# A nanobody against maleylacetoacetate isomerase

An arginine in a loop of the target, maleylacetoacetate isomerase, marked the site: it formed salt bridges with aspartates from all three binding loops (CDRs) of the starting nanobody.

Target sequence: MQAGKPVLYSYFRSSCSWRVRIALALKGIDYDILPISLIKDGGQQFTKEFKTLNPMSQVPTLKIDGIILTQSLAIIEYLEETRPTPVRLLPQDPKKRAHVRMISDLIASGIQPLQNLSVLKKVGQETQLAWAQAVINSGFGALEHVLQSTAGKYCVGNEISMADLCLVPQVANAERFKVDLSSYPTINRINKTLLTMEAFQVSHPSRQPDTPPEFQA

Starting nanobody: DVQLVESGGGLVQPGGSLRLSCAYSGSFTVFDKIDWYRQAPGKERELVAGIARFDYGKADSTNYADSVKGRFTISRDSAKNTVYLQMNSLKPEDTAVYYCNAQFDFEDDGLDYWGQGTQVTVSS

Computed backbone of the complex, before any changes:
């Protein structure tokens, strides 16, 4: 029995899964995707089999190096620590690295979970879309302000980082909720730049093994 | 308070045409995929046509069951939150209750709403 290459439990349209797919692509890591449908059978993330791997019932989940990892930012930091080439996602300078983590956490803790369907199903029926839009607009307003002092070509300076891996999927979330991005010119510019990079293209939700035909690029 | 309301059904002769509408309203109207299904008596519900939009401002993608391809056309008017099914060259086999289904899947769960259905009857 041979230890296989890394296995990513992923849903093609999951923004958190996309963060990890971008990291794997940038690091040049070959991996297999095991799709987890959020629709089939009431959500395959809720099966007993998947809960054994991840008791939070969430994607992404990564099997790598004989361990099972969850939480996209923790996964990315593990990949950074164990696969430091060809691309680093955290700056060596502690101040820049703190800014990368600050922006990543703003998105991953301050925006994305509050727009999730588990939350939307708990808010009043007449307010679901407005709630998602308000959370995203509030977070992007703060982020746009932060980027005034941190941004260069990318979220922090001119080198790609973990913050950029969080940004692009969150902009896609904003578009799904019909948030007007014209108010966030720095976010919009950085997003457009990143989407031209191969790692963001090959990891894109339209190009995954589980992408339905109607959504394929 | 999300509602999907189908309309436009009725009785029609073979070879005739009908246009079904699915109007969606309420607190959530940004669905990824809106499908038409049908169910004839004693049969399972089957997909007829679907319309989907990928998030990047792209044109809608459509798909059709083989049994209706070339005869039915699905379209969307996003300003009116309405999806249409134009049904031409109707056959007795198309007799069924037609249901609208709207889906949005996101991160940790999915939304899946159904209308009450509209009857289409194709007979002489």
């Amino acid at each position: 029995m041979q230890a296989g290459k890394p296995v990513l439990y992923s849903y093609f349209r999951s923004s958190c899964s996309w963060r990890v797919r971008i990291a794997l692509a940038l690091k040049g890591i070959d991996y297999d995707i095991l799709p987890i449908s959020l629709i089939k059978d009431g959500g395959q993330q809720f099966t007993k089999e998947f809960k054994t791997l991840n008791p939070m019932s969430q994607v992404p989940t990564l099997k790598i190096d004989g361990i099972i990892l969850t939480q996209s930012l923790a996964i990315i930091e593990y990949l950074e620590e164990t696969r430091p080439t060809p691309v680093r996602l955290l700056p060596q300078d502690p101040k820049k690295r703190a800014h990368v983590r600050m922006i990543s956490d703003l998105i991953a803790s301050g925006i994305q979970p509050l727009q999730n369907l588990s939350v939307l199903k708990k808010v009043g029926q007449e307010t679901q879309l407005a709630w998602a839009q308000a959370v995203i607009n509030s977070g992007f307003g703060a982020l746009e302000h932060v980027l005034q002092s941190t941004a260069g070509k990318y979220c922090v300076g001119n080198e790609i980082s973990m913050a950029d891996l969080c940004l692009v999927p969150q902009v896609a979330n904003a578009e799904r909720f019909k948030v007007d991005l014209s108010s966030y010119p720095t976010i919009n510019r950085i997003n457009k730049t990143l989407l031209t990079m191969e790692a963001f293209q090959v990891s894109h939700p339209s190009r995954q093994p589980d992408t339905p035909p109607e959504f394929q690029a | 308070d999300v509602q999907l309301v189908e309309s436009g059904g009725g009785l029609v002769q073979p070879g005739g045409s009908l246009r079904l509408s699915c109007a969606y309203s309420g607190s959530f109207t940004v669905f990824d995929k809106i499908d038409w299904y049908r169910q004839a008596p004693g049969k399972e519900r089957e997909l007829v046509a679907g319309i989907a939009r990928f998030d990047y401002g792209k044109a809608d993608s459509t798909n059709y069951a083989d049994s209706v391809k070339g005869r039915f056309t699905i379209s969307r008017d996003s300003a009116k939150n309405t999806v249409y099914l134009q049904m031409n060259s109707l056959k007795p086999e198309d007799t069924a209750v037609y249901y609208c289904n709207a889906q949005f899947d996101f991160e940790d769960d999915g939304l899946d709403y159904w209308g009450q259905g509209t009857q289409v009857t194709v007979s002489s």

Besides this Arg13, the target offered Arg176, hydrophobic Leu117 and Phe177, and Glu214 and Phe215 near its C-terminus. Each step made replacements in the template, the best binder so far. All structures and binding effects were computed, not measured.

## CDR3 along target Leu117

Grafting D109K onto the template left its predicted grip about the same. Binder Asp109 had formed a salt bridge with target Lys121. Lysine put a like charge there, but kept the packing on target Leu117 and added Phe46 and Ser118, perhaps in compensation. The template stayed.

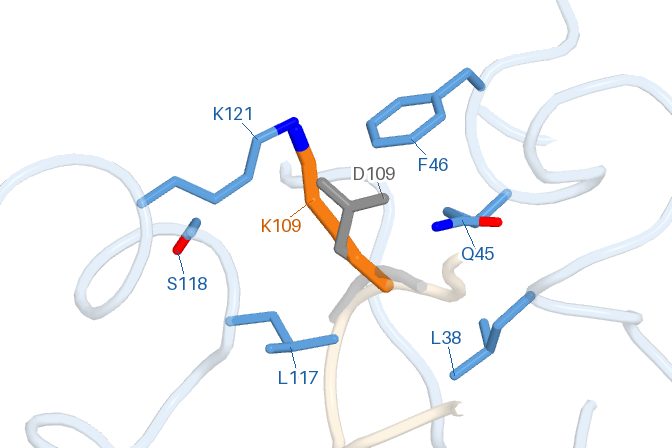
D109K with target Phe46, Leu117 and Lys121, showing the old side chain in gray, the new in orange and target residues in blue. In every panel, a dashed line is a polar contact in that particular model; a bond that most other predictions lack is treated as absent in the text.

The double mutant F106Y, D108N was classed as roughly neutral for predicted affinity and was not kept. Binder Tyr106 gained hydrogen bonds to target Gln115 and Asn173 but left Arg176. Binder Asn108 traded the aspartate's hydrogen bonds to target Leu117 and Ser118 for a backbone bond to Gln45. Gains and losses may have cancelled.

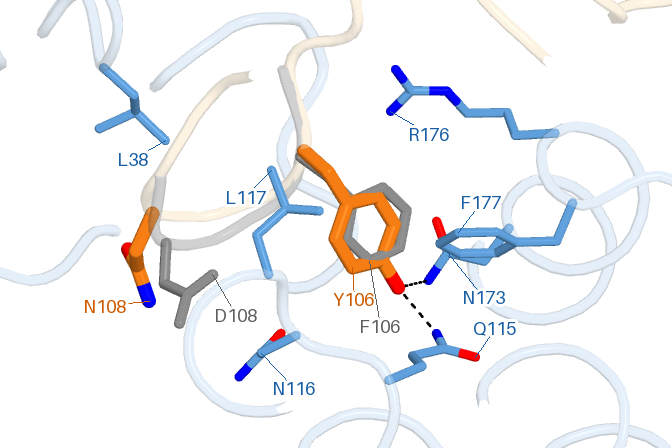
F106Y and D108N with target Gln115, Leu117, Asn173 and Arg176.

For L111P, the computed verdict was a large loss, and it was discarded. Binder Leu111 had rested on target Leu117, whereas the variant could not be placed reliably. Proline restricts the backbone and may have distorted CDR3.

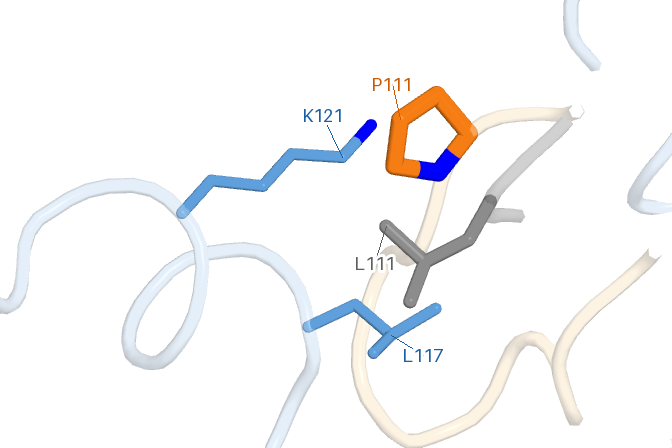
L111P, laid onto the earlier design's pose, with target Leu117 and Lys121.

The D109S mutant was expected to bind much as the template did, and was set aside. Serine still touched target Leu117 and replaced the salt bridge to Lys121 with a hydrogen bond. Together with D109K, this suggested that charge mattered little here.

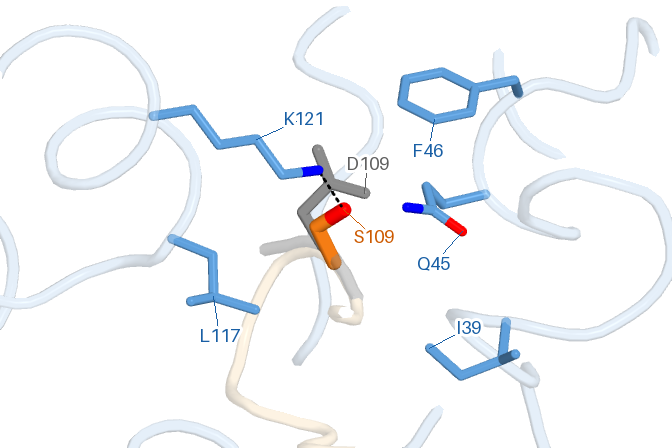
D109S with target Leu117 and Lys121.

Computed for G110N: tighter binding. The binder's backbone hydrogen bond to target Lys121 survived, and asparagine reached target Ile39, a loop residue that glycine had not engaged. That added packing plausibly explained the gain. G110N entered the template.

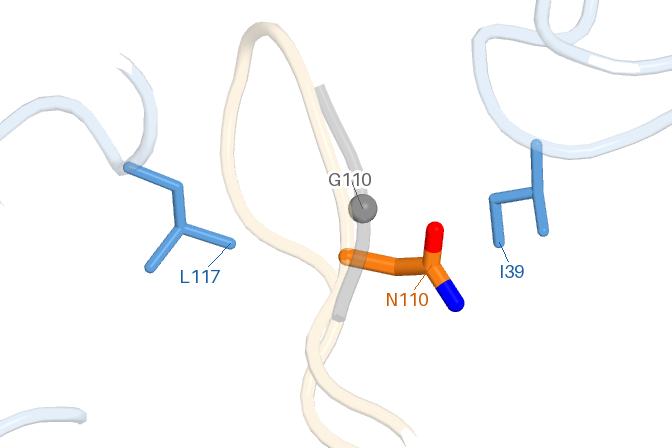
G110N with target Ile39 and Leu117.

## The flanks of the interface

After S27Y and Y113E, the binder was predicted to bind about as before, so neither was kept. In CDR1, Tyr27 lay against target Gln125, Glu126 and Gln128 but lost serine's hydrogen bond to the Gln125 backbone, possibly an even exchange. In CDR3, Tyr113 had only grazed the target, and glutamate found no lasting partner.

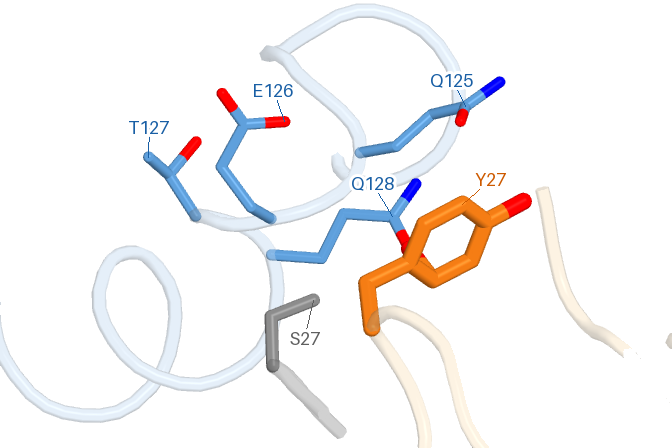
S27Y with target Gln125, Glu126 and Gln128.

Grafting Y56P and K58Y onto CDR2 left the modelled grip essentially unchanged, and the template stood. Binder Tyr56 had touched target Ala172, His204 and Pro205, while proline met Glu175 instead. Binder position 58 made only glancing contact with either side chain.

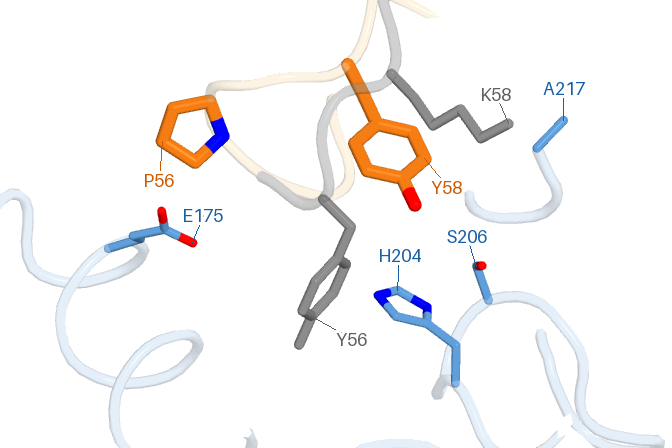
Y56P and K58Y, the old binder laid onto the new pose, with target Glu175, His204 and Ser206.

## Around target Phe177 and Phe215

The mutant F54L, F106L was classed as enhancing predicted affinity and became the template. In CDR2, Leu54 kept the ring's contacts with target Ser206 and Phe215. In CDR3, Leu106 held target Leu117 and Phe177 while shedding polar neighbours, and adjacent binder Glu107 gained hydrogen bonds to target Ser14 and the Cys16 backbone. A smaller side chain may have let CDR3 settle, but neither replacement was tested alone.

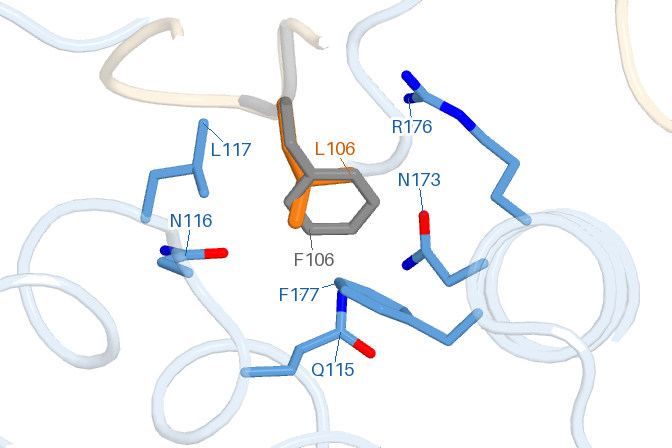
F106L with target Leu117, Asn173 and Phe177.

For A52I, the predicted verdict was a loss, so alanine stayed. Both side chains at this CDR2 position lay against target Glu214 and Phe215. The branched isoleucine may have crowded the spot, though the contacts did not clearly explain the result.

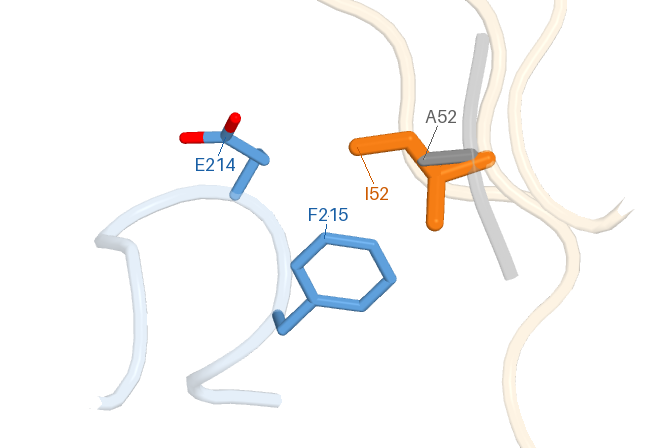
A52I with target Glu214 and Phe215.

The F104M mutant was expected to bind less avidly than the template and was dropped. In CDR3, Phe104 had spanned target Leu117, Arg176 and Phe177. Methionine lost Leu117, suggesting that a flexible chain covered this patch less well than a broad ring.

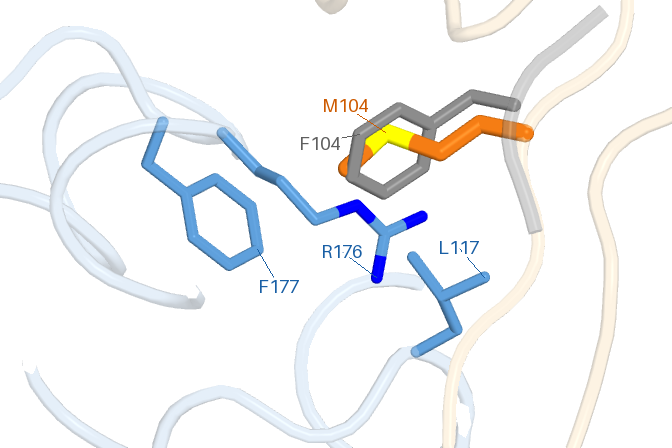
F104M with target Leu117, Arg176 and Phe177.

Computed for L106F with D108R: weaker binding. Binder Phe106 regained most of its earlier contacts. Binder Arg108 bonded to the backbone of target Ser57, abandoning the aspartate's hydrogen bonds to Leu117 and Ser118. Those target residues begin a helix, where exposed backbone amides generally suit an acid. Either replacement could have been responsible, and neither was kept.

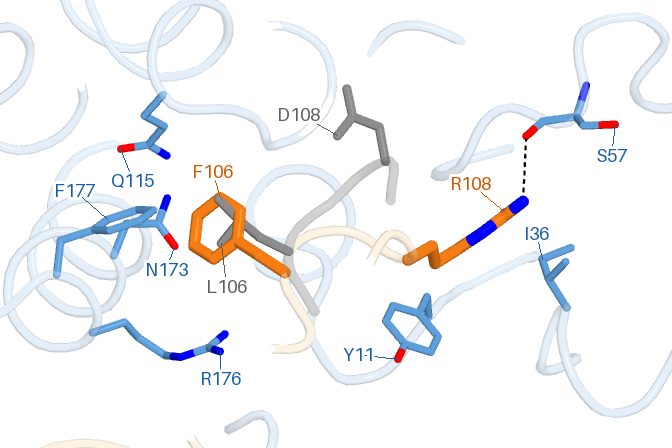
L106F and D108R with target Ser57, Gln115, Asn173 and Phe177.

After F104V, the binder was predicted to bind more loosely, and the template stayed. Valine only brushed target Arg176 and lost Leu117 and Phe177, apparently too short to stand in for the ring.

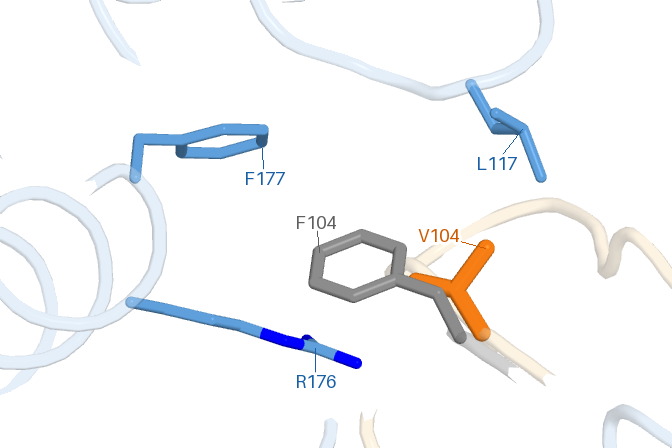
F104V with target Leu117, Arg176 and Phe177.

## The target's Ile39 loop

Grafting N110Y onto the template improved its predicted grip, and the replacement was carried forward. Tyrosine gave up asparagine's hydrogen bond to the target Leu38 backbone, kept the contacts with Ile39 and Lys121, and extended to Gly42. Broader coverage of this loop seemed to outweigh the lost bond.

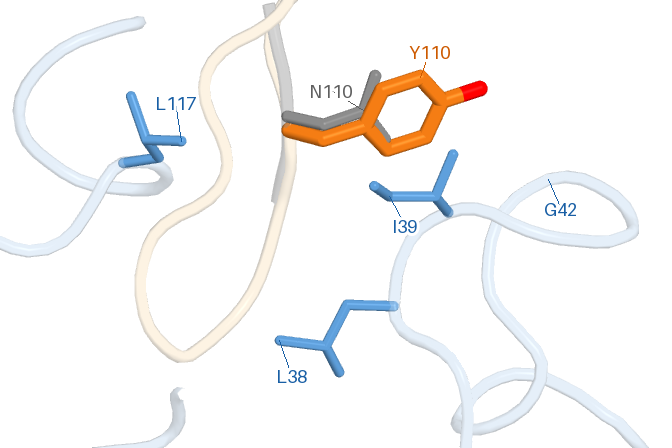
N110Y with target Leu38, Ile39 and Gly42.

## The hydrophobic contacts of CDR2 and CDR3

The mutant L54M, F104A was classed as greatly reducing predicted affinity and was rejected. Binder Met54 added target Arg13, Pro205 and Ser206 to leucine's contact with Phe215, while binder Ala104 made no stable contact. The other steps at position 104 pointed to the missing ring, although a cost from methionine could not be excluded.

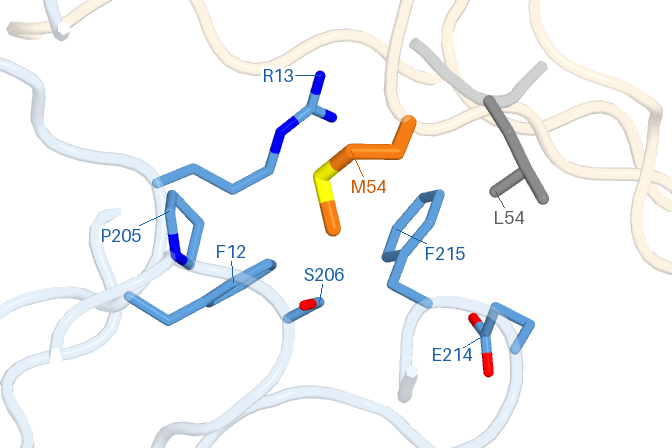
L54M with target Arg13, Pro205, Ser206 and Phe215.

## The whole interface

The best design carried F54L, F106L and G110Y, and was predicted to bind far better than the start.

Final nanobody: DVQLVESGGGLVQPGGSLRLSCAYSGSFTVFDKIDWYRQAPGKERELVAGIARLDYGKADSTNYADSVKGRFTISRDSAKNTVYLQMNSLKPEDTAVYYCNAQFDLEDDYLDYWGQGTQVTVSS

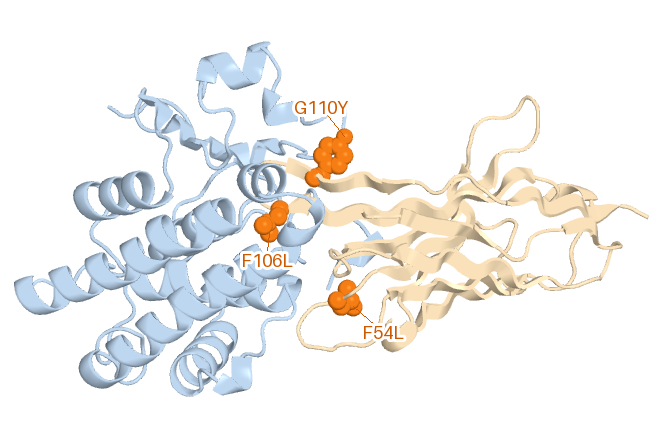
The final complex, with the target in pale blue, the binder in pale orange and side chains that differ from the start as orange spheres.

The predictions favored a binder with Phe104 across target Leu117, Arg176 and Phe177, a large side chain such as Tyr110 on the target's Ile39 loop, and leucines at 54 and 106, supported as a pair. Binder acids supplied the polar network: Asp32 and Asp105 at target Arg13 and Arg176, Glu107 at target Ser14 to Cys16, and Asp108 at target Leu117 and Ser118, though none was replaced alone.

Binder position 109 tolerated change, as did 27, 56, 58 and 113 in the pairs tried. The predictions argued against proline at 111, isoleucine in place of Ala52, arginine at 108 combined with phenylalanine at 106, and giving up the ring at 104.